The target is SsrA-binding protein from bacteria.

Target sequence: MNDRIVGRNRKALFKYQIMSRIEAGLVLKGSEVKSLRGGHVGFEDSYAIIRNGEVFLRSLHIAGYDKARGGGHDPVAERKLLLKRHEIRKLEQKVLQKGVTLIPMTVYFKDGWAKVELALATGKRKYDKRRAIMEREQKRDLARVQKMKKRWTG

Starting binder: SDEDEEIYIAALEAVIESKGNPKKLVADLRRIIRRYGASNPKVKSVVENIASHQYDEVEELFREVFEQ

Here is the predicted structure of the unmutated complex.
């Protein structure tokens, strides 16, 4: 059976340099499954964290499902991800590095189970250089202003 | 199918309600296997999906029930 893409995080490639990708199982409530089958996913501000040897996906938006019994779900609920134990250990070591984060790239169904493609990512080097140059220029401008104020009082 | 979806959602609820306790997860998965049958391909699929990710105890359950 072919995989079915539910959504892609298209903006991620503009923000991040992708180091590697890994598939994770996505643990959902029943109402979230129903909504996801309808294509109702949003990736803005989403990321994954590792906590106590488990991986959690934060701020992924899955729209509410009107027909859910039991009151539905929080659209931006934190959700557990399933990965192999050795994969989690490798990710733990890599996310300790400064500037490294886990970003959801794609949500899809594979053999009837919801999956997310996670990317190990850093900020783009081109943006980092430009940002660093602008921050250095701002610091230089601030220092110049403080130097002028100091001479006034002296 | 509707039954396949029911099995899938039951497996997801088992993972959520286990709260990281592998003995509870295995117990809940055994109830799913018993309710829907070990010969049901969807039952095998959901247990295999959970076993392949991070739970040695579910992998042991999978071998016990499906690799005989």
């Amino acid at each position: 059976m072919n995989d079915r893409i539910v959504g892609r995080n298209r903006k991620a490639l503009f923000k991040y340099q992708i180091m590697s990708r890994i598939e994770a199982g996505l643990v959902l409530k029943g109402s979230e499954v129903k909504s996801l089958r309808g294509g109702h996913v949003g990736f803005e501000d989403s990321y994954a964290i590792i906590r106590n040897g488990e991986v959690f996906l934060r701020s992924l938006h899955i729209a509410g499902y009107d027909k859910a019994r039991g009151g539905g779900h929080d659209p931006v609920a934190e959700r557990k991800l399933l990965l192999k134990r050795h994969e989690i250990r490798k990710l733990e070591q890599k996310v300790l590095q400064k500037g490294v984060t886990l970003i959801p790239m794609t949500v899809y169904f594979k053999d009837g189970w919801a999956k997310v493609e996670l990317a190990l990512a850093t900020g783009k080097r081109k943006y980092d250089k430009r940002r660093a140059i602008m921050e250095r220029e701002q610091k230089r401008d601030l220092a110049r202003v403080q130097k002028m104020k100091k001479r006034w009082t002296g | 199918s509707d039954e396949d979806e029911e099995i899938y959602i039951a497996a997801l609820e088992a993972v959520i309600e286990s709260k990281g306790n592998p003995k509870k997860l295995v117990a809940d998965l055994r109830r799913i296997i018993r309710r829907y049958g070990a010969s049901n391909p969807k039952v095998k699929s959901v247990v295999e999906n959970i076993a392949s990710h991070q739970y040695d105890e579910v992998e042991e359950l999978f071998r016990e029930v499906f690799e005989q």

All structures here were modeled rather than measured, so every effect on binding is a prediction.

The first candidate was S45Q, in the binder's third helix, where serine only grazed target D111. Computed binding was essentially unchanged. Glutamine lay against D111 and hydrogen-bonded to its backbone, but that apparently added little, and the starting design remained the incumbent.

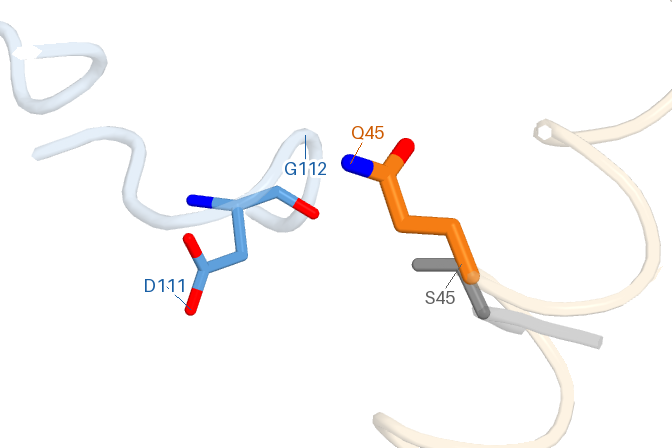
S45Q beside target D111 and G112, with the old side chain in gray, the new one in orange and target residues in blue. Each close-up shows one of several predicted models, with close polar atoms joined by dashes; the text follows the consensus of the predictions, so the two can differ.

Next came H53Y, in the loop after that helix. The histidine had rested on target L82 and L83 and made a main-chain hydrogen bond with K84. This candidate ranked higher and became the incumbent. Tyrosine gave up the K84 bond but kept both leucine contacts, reached target G25 and hydrogen-bonded to K115. Its longer ring probably suited a site with nonpolar surface to cover and a polar partner for the hydroxyl.

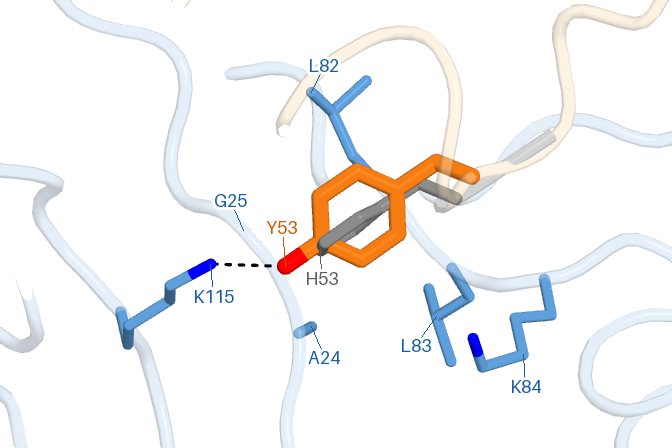
H53Y among target A24, G25, L82, L83, K84 and K115.

I16R+R35K+F62Y changed a first-helix isoleucine that touched target V27 and K29, along with two residues that had no steady target contact. The ranking hardly moved, and the incumbent stayed. Arginine kept both contacts and hydrogen-bonded to the backbone of target L28, while binder L12 lost touch with V27, possibly an even trade. K35 and Y62 stayed clear of the target.

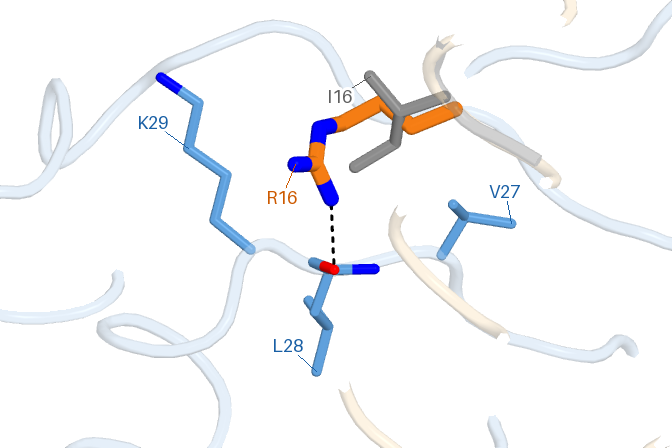
I16R with target V27, L28 and K29.

S45Q was then tried on the H53Y incumbent, whose serine still just brushed target D111. It made no appreciable difference in silico and was not kept. The glutamine again bonded to the D111 backbone, suggesting that this bond alone was worth little.

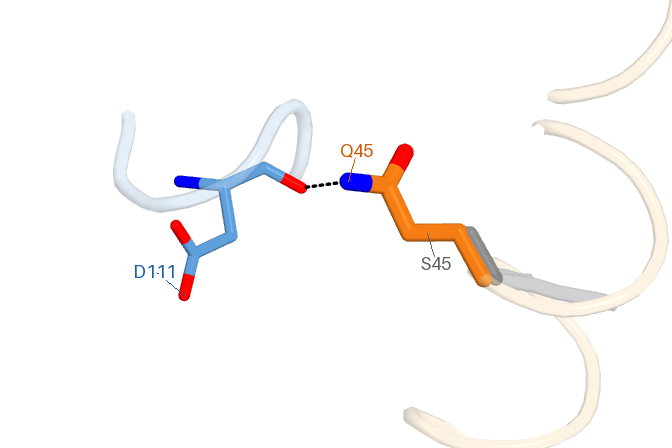
S45Q next to target D111.

L12N+S45Q+N49V combined that mutation with two others. In the first helix, L12 had sat against target V27, L28 and W113; in the third, N49 had touched W113 and hydrogen-bonded to K115. The combination was predicted to stabilize the complex and became the incumbent.

N12 retained leucine's contacts and added a hydrogen bond to the target's L28 backbone, V49 offered W113 a nonpolar surface, and Q45 bonded to D111 as before. Elsewhere, binder Y8 gained contact with F109, I9 with V33, and Y53 bonded to the G25 backbone. Since S45Q alone had been neutral, the gain probably involved L12N, N49V or both, but neither was isolated.

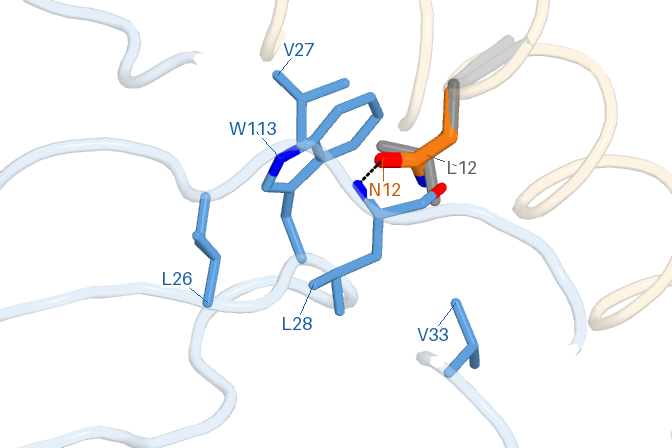
L12N surrounded by target L26, V27, L28, V33 and W113.

In I16R+E17A+R63K, only I16 had been in steady contact with the target, at V27 and K29. The candidate ranked level with the incumbent, which stayed. Arginine still touched both residues, and although it put a positive charge near K29, no net penalty appeared. A17 and K63 made no lasting contacts.

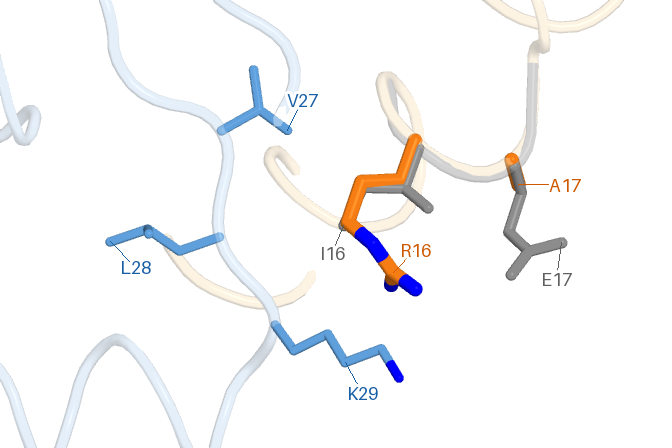
I16R and E17A, shown with target V27, L28 and K29.

Y8I+Q45H+Y53K replaced three interface residues. Y8, in the first helix, had lain against target V33, F109 and W113 and hydrogen-bonded to the A114 backbone. Q45 had bonded to D111, and Y53 had engaged G25, L82, L83 and K115. Computed binding went down sharply.

I8 reached only target G112, H45 scarcely met D111, and K53 kept just the leucine contacts. Binder E5 and I9 also lost their packing against R37 and V33. Removing two tyrosines, each supplying both ring surface and hydrogen bonding, was the likely cause, though the loss could not be divided among the mutations.

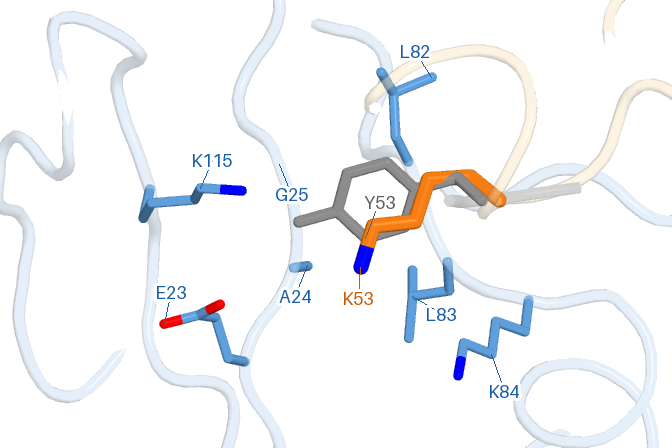
Y53K with target E23, A24, G25, L82, L83, K84 and K115.

G20S+K42N+Y55I altered a loop glycine that skimmed target E54, a third-helix lysine that skimmed G112, and a loop tyrosine resting on L82. The result was computed to be neutral, leaving the incumbent in place. S20 hydrogen-bonded to target E54 and K80, whereas N42 and I55 made no steady contact, and binder Q54 shifted from L83 toward K84 and R85. Gains and losses may have canceled.

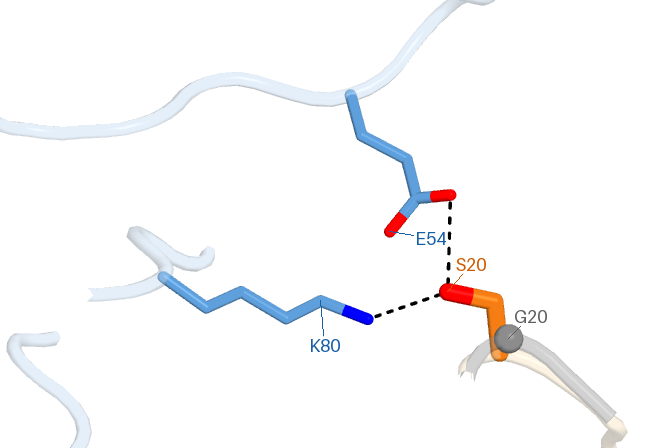
G20S near target E54 and K80.

I16T put a smaller, polar side chain where isoleucine had met target V27 and K29. It performed like the incumbent in silico and was not adopted. Threonine only brushed V27, so the packing at this position appeared dispensable.

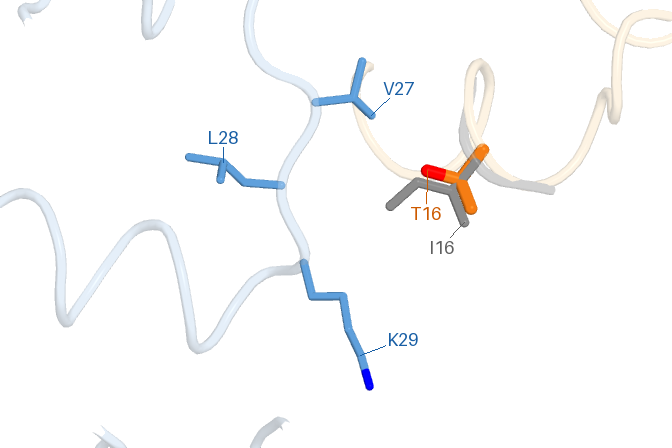
I16T alongside target V27, L28 and K29.

Y8R changed just the tyrosine that contacted target V33, F109, W113 and the A114 backbone. It was predicted to destabilize the complex severely. Arginine touched G112 and W113 and bonded to the G112 backbone, but it lost V33, F109 and A114 and brought its charge close to target R37. Binder E5, I9 and A11 lost packing too. This largely nonpolar site beside a basic residue seemed to need a neutral ring, consistent with the earlier candidate containing Y8I.

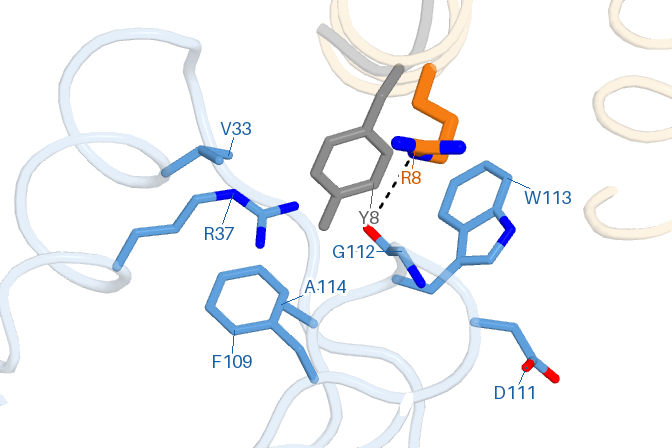
Y8R amid target V33, R37, F109, D111, G112, W113 and A114.

R63K changed a fourth-helix residue with no steady target contact. Computed binding held level, and the incumbent was retained. Lysine made no contact either, as might be expected for a like-charged swap away from the interface.

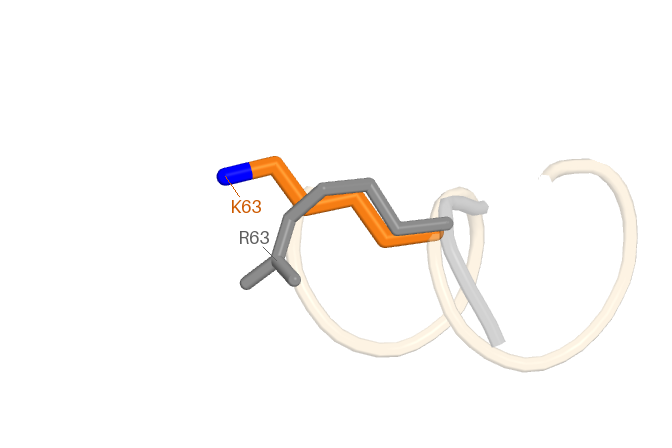
R63K, with no target residue close enough to be drawn.

I16R was next tested alone, again replacing the isoleucine on target V27 and K29. It ranked neither higher nor lower and was set aside. Arginine touched K29 and bonded to the L28 backbone, while both it and binder N12 lost V27. Together with I16T, this suggested a tolerant position with little to gain from either substitution.

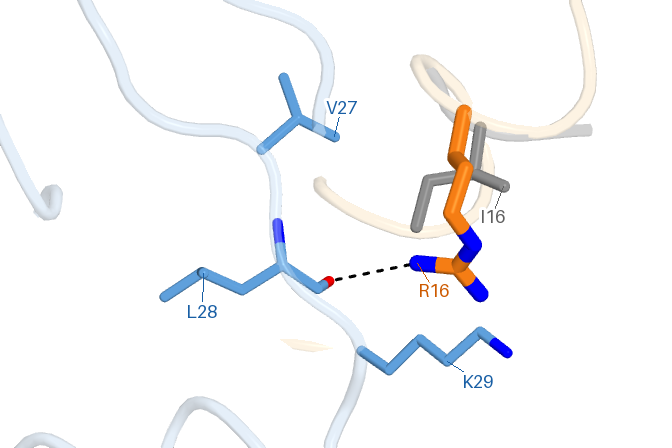
I16R against target V27, L28 and K29.

A11K lengthened a first-helix alanine that sat on target W113. The mutation was computed to be strongly unfavorable. Lysine still touched W113, but binder E5, Y8 and I9 lost their packing on R37, F109 and V33, respectively. The long, charged side chain probably did not fit this close approach and disturbed the seating of the helix.

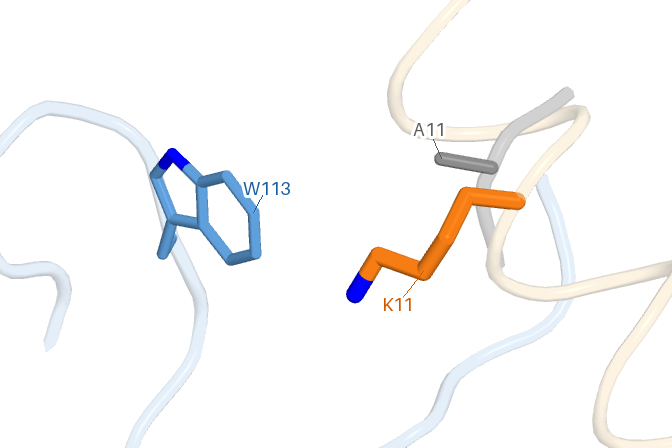
A11K beside target W113.

A11G+I50M+Y55F changed two residues that lay on target W113, A11 and the third helix's I50, plus the tyrosine on L82. The candidate underperformed the incumbent in silico. M50 and F55 kept their partners, but glycine made no steady contact, binder N12 lost W113, and Y8 lost F109. Removing alanine's methyl group, and putting a flexible glycine in a helix, could explain the drop, although the other mutations may have contributed.

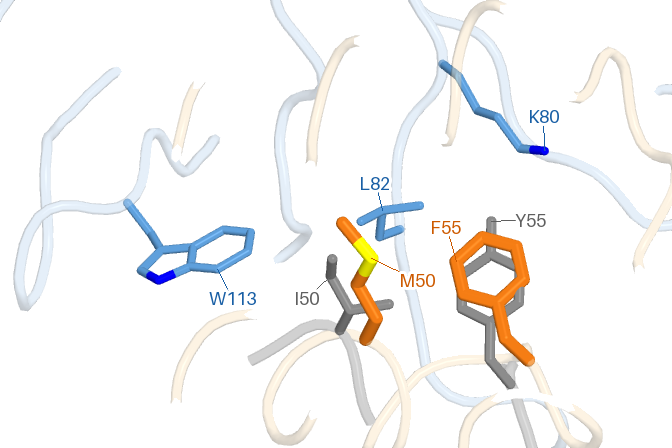
Y55F and I50M with target K80, L82 and W113.

In N12Y+I50L+D56L, the original N12 had touched target V27, L28 and W113 and bonded to the L28 backbone. I50 had touched W113, and D56, in the fourth helix, had formed a salt bridge with R85. This candidate ranked far lower.

Y12 reached V33 and traded the L28 bond for one to the A114 backbone, also a partner of binder Y8. Meanwhile Y8 lost F109, and E5 and I9 lost packing. L50 stayed on W113, and L56 touched R85 without balancing its charge. Crowding at position 12 and the missing salt bridge were both plausible causes, and this candidate could not separate them.

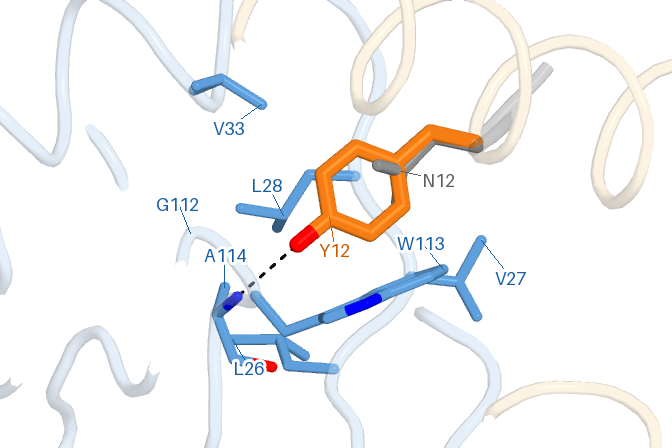
N12Y among target L26, V27, L28, V33, G112, W113 and A114.

F62Y added a hydroxyl to a fourth-helix residue that made no steady target contact. Predicted stability was about the same, so the incumbent stood. Tyrosine also stayed off the target, and new contacts from binder K42 and Q45 to G112 and D111 brought no evident benefit.

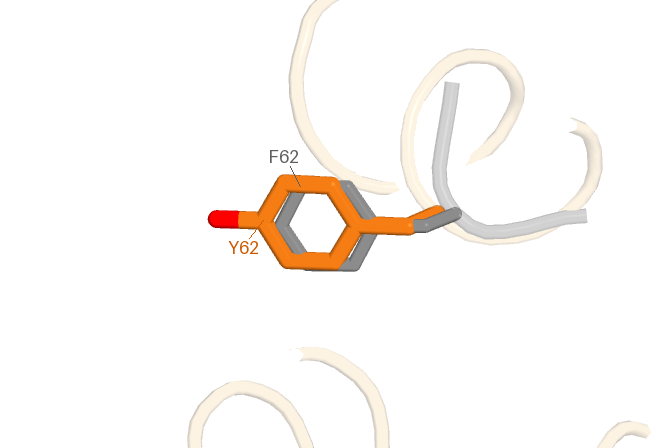
F62Y, with no target residue within drawing range.

K42Q+S52H+Q54L changed two residues that only grazed target G112 and K84, respectively, and a loop glutamine that hydrogen-bonded to L83 and R85 and touched I88. Computed binding stayed roughly where it was, and the mutations were not kept. Q42 had no steady contact, H52 settled against K84, and L54 gave up the glutamine's interactions to rest on L82. New packing may have offset the lost hydrogen bonds.

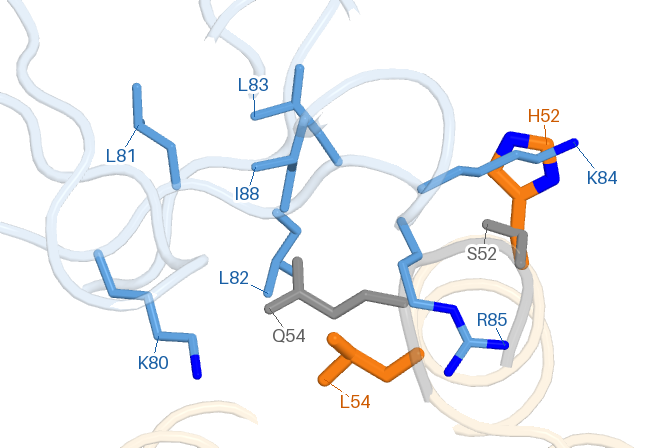
Q54L and S52H along target K80, L81, L82, L83, K84, R85 and I88.

R35K+V49N+Q54P changed an arginine with no steady target contact, the valine on target W113, and the same glutamine beside L83, R85 and I88. The set was predicted to be strongly destabilizing. K35 stayed off the target, N49 still touched W113, and P54 kept only the backbone bond to R85.

Proline lacks a backbone NH and restricts loop shape. Since the Q54L candidate had lost the L83 bonds without penalty, that restriction seemed a likelier cause than the missing bonds alone. Returning a polar residue to position 49 may also have mattered.

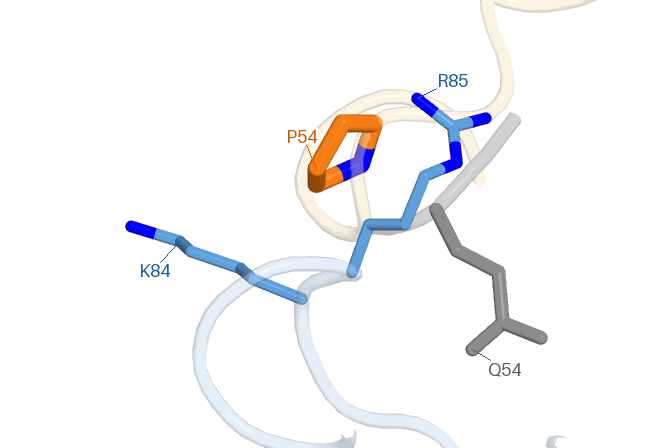
Q54P near target K84 and R85, with the previous binder superimposed on the new model.

The best design overall carried L12N+S45Q+N49V+H53Y. It ranked far higher than the start, and its interface was predicted with confidence.

Final binder: SDEDEEIYIAANEAVIESKGNPKKLVADLRRIIRRYGASNPKVKQVVEVIASYQYDEVEELFREVFEQ

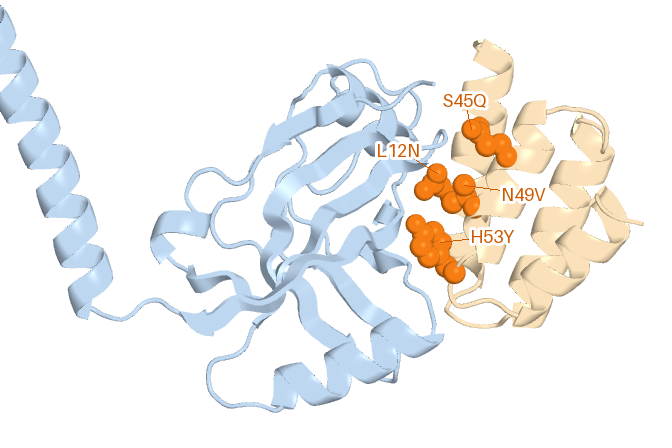
The final complex, with the target in pale blue, the binder in pale orange and side chains that differ from the start as orange spheres.

The predictions favored a binder that surrounded target W113 with closely fitting side chains. Position 8 did best as tyrosine, covering V33, F109 and W113 while bonding to the A114 backbone, and position 11 as a small alanine. The best design completed this patch with nonpolar V46, V49 and I50, and with an asparagine at 12 that bonded to the target's L28 backbone, though V49 and N12 were only introduced together.

At the second patch, the predictions favored tyrosine at binder position 53, spanning target G25, L82, L83 and K115. Binder E5 and D56 supplied acidic partners for target R37 and R85, although neither was tested alone. Binder positions 16, 62 and 63 tolerated the changes tried, and extra hydrogen bonds from 16 or 45 did little by themselves.

The clearest things to avoid were arginine at 8 and lysine at 11. Evidence from combined mutations also argued, less firmly, against isoleucine at 8, glycine at 11, a bulky ring at 12, lysine at 53, proline at 54 and loss of the acid at 56.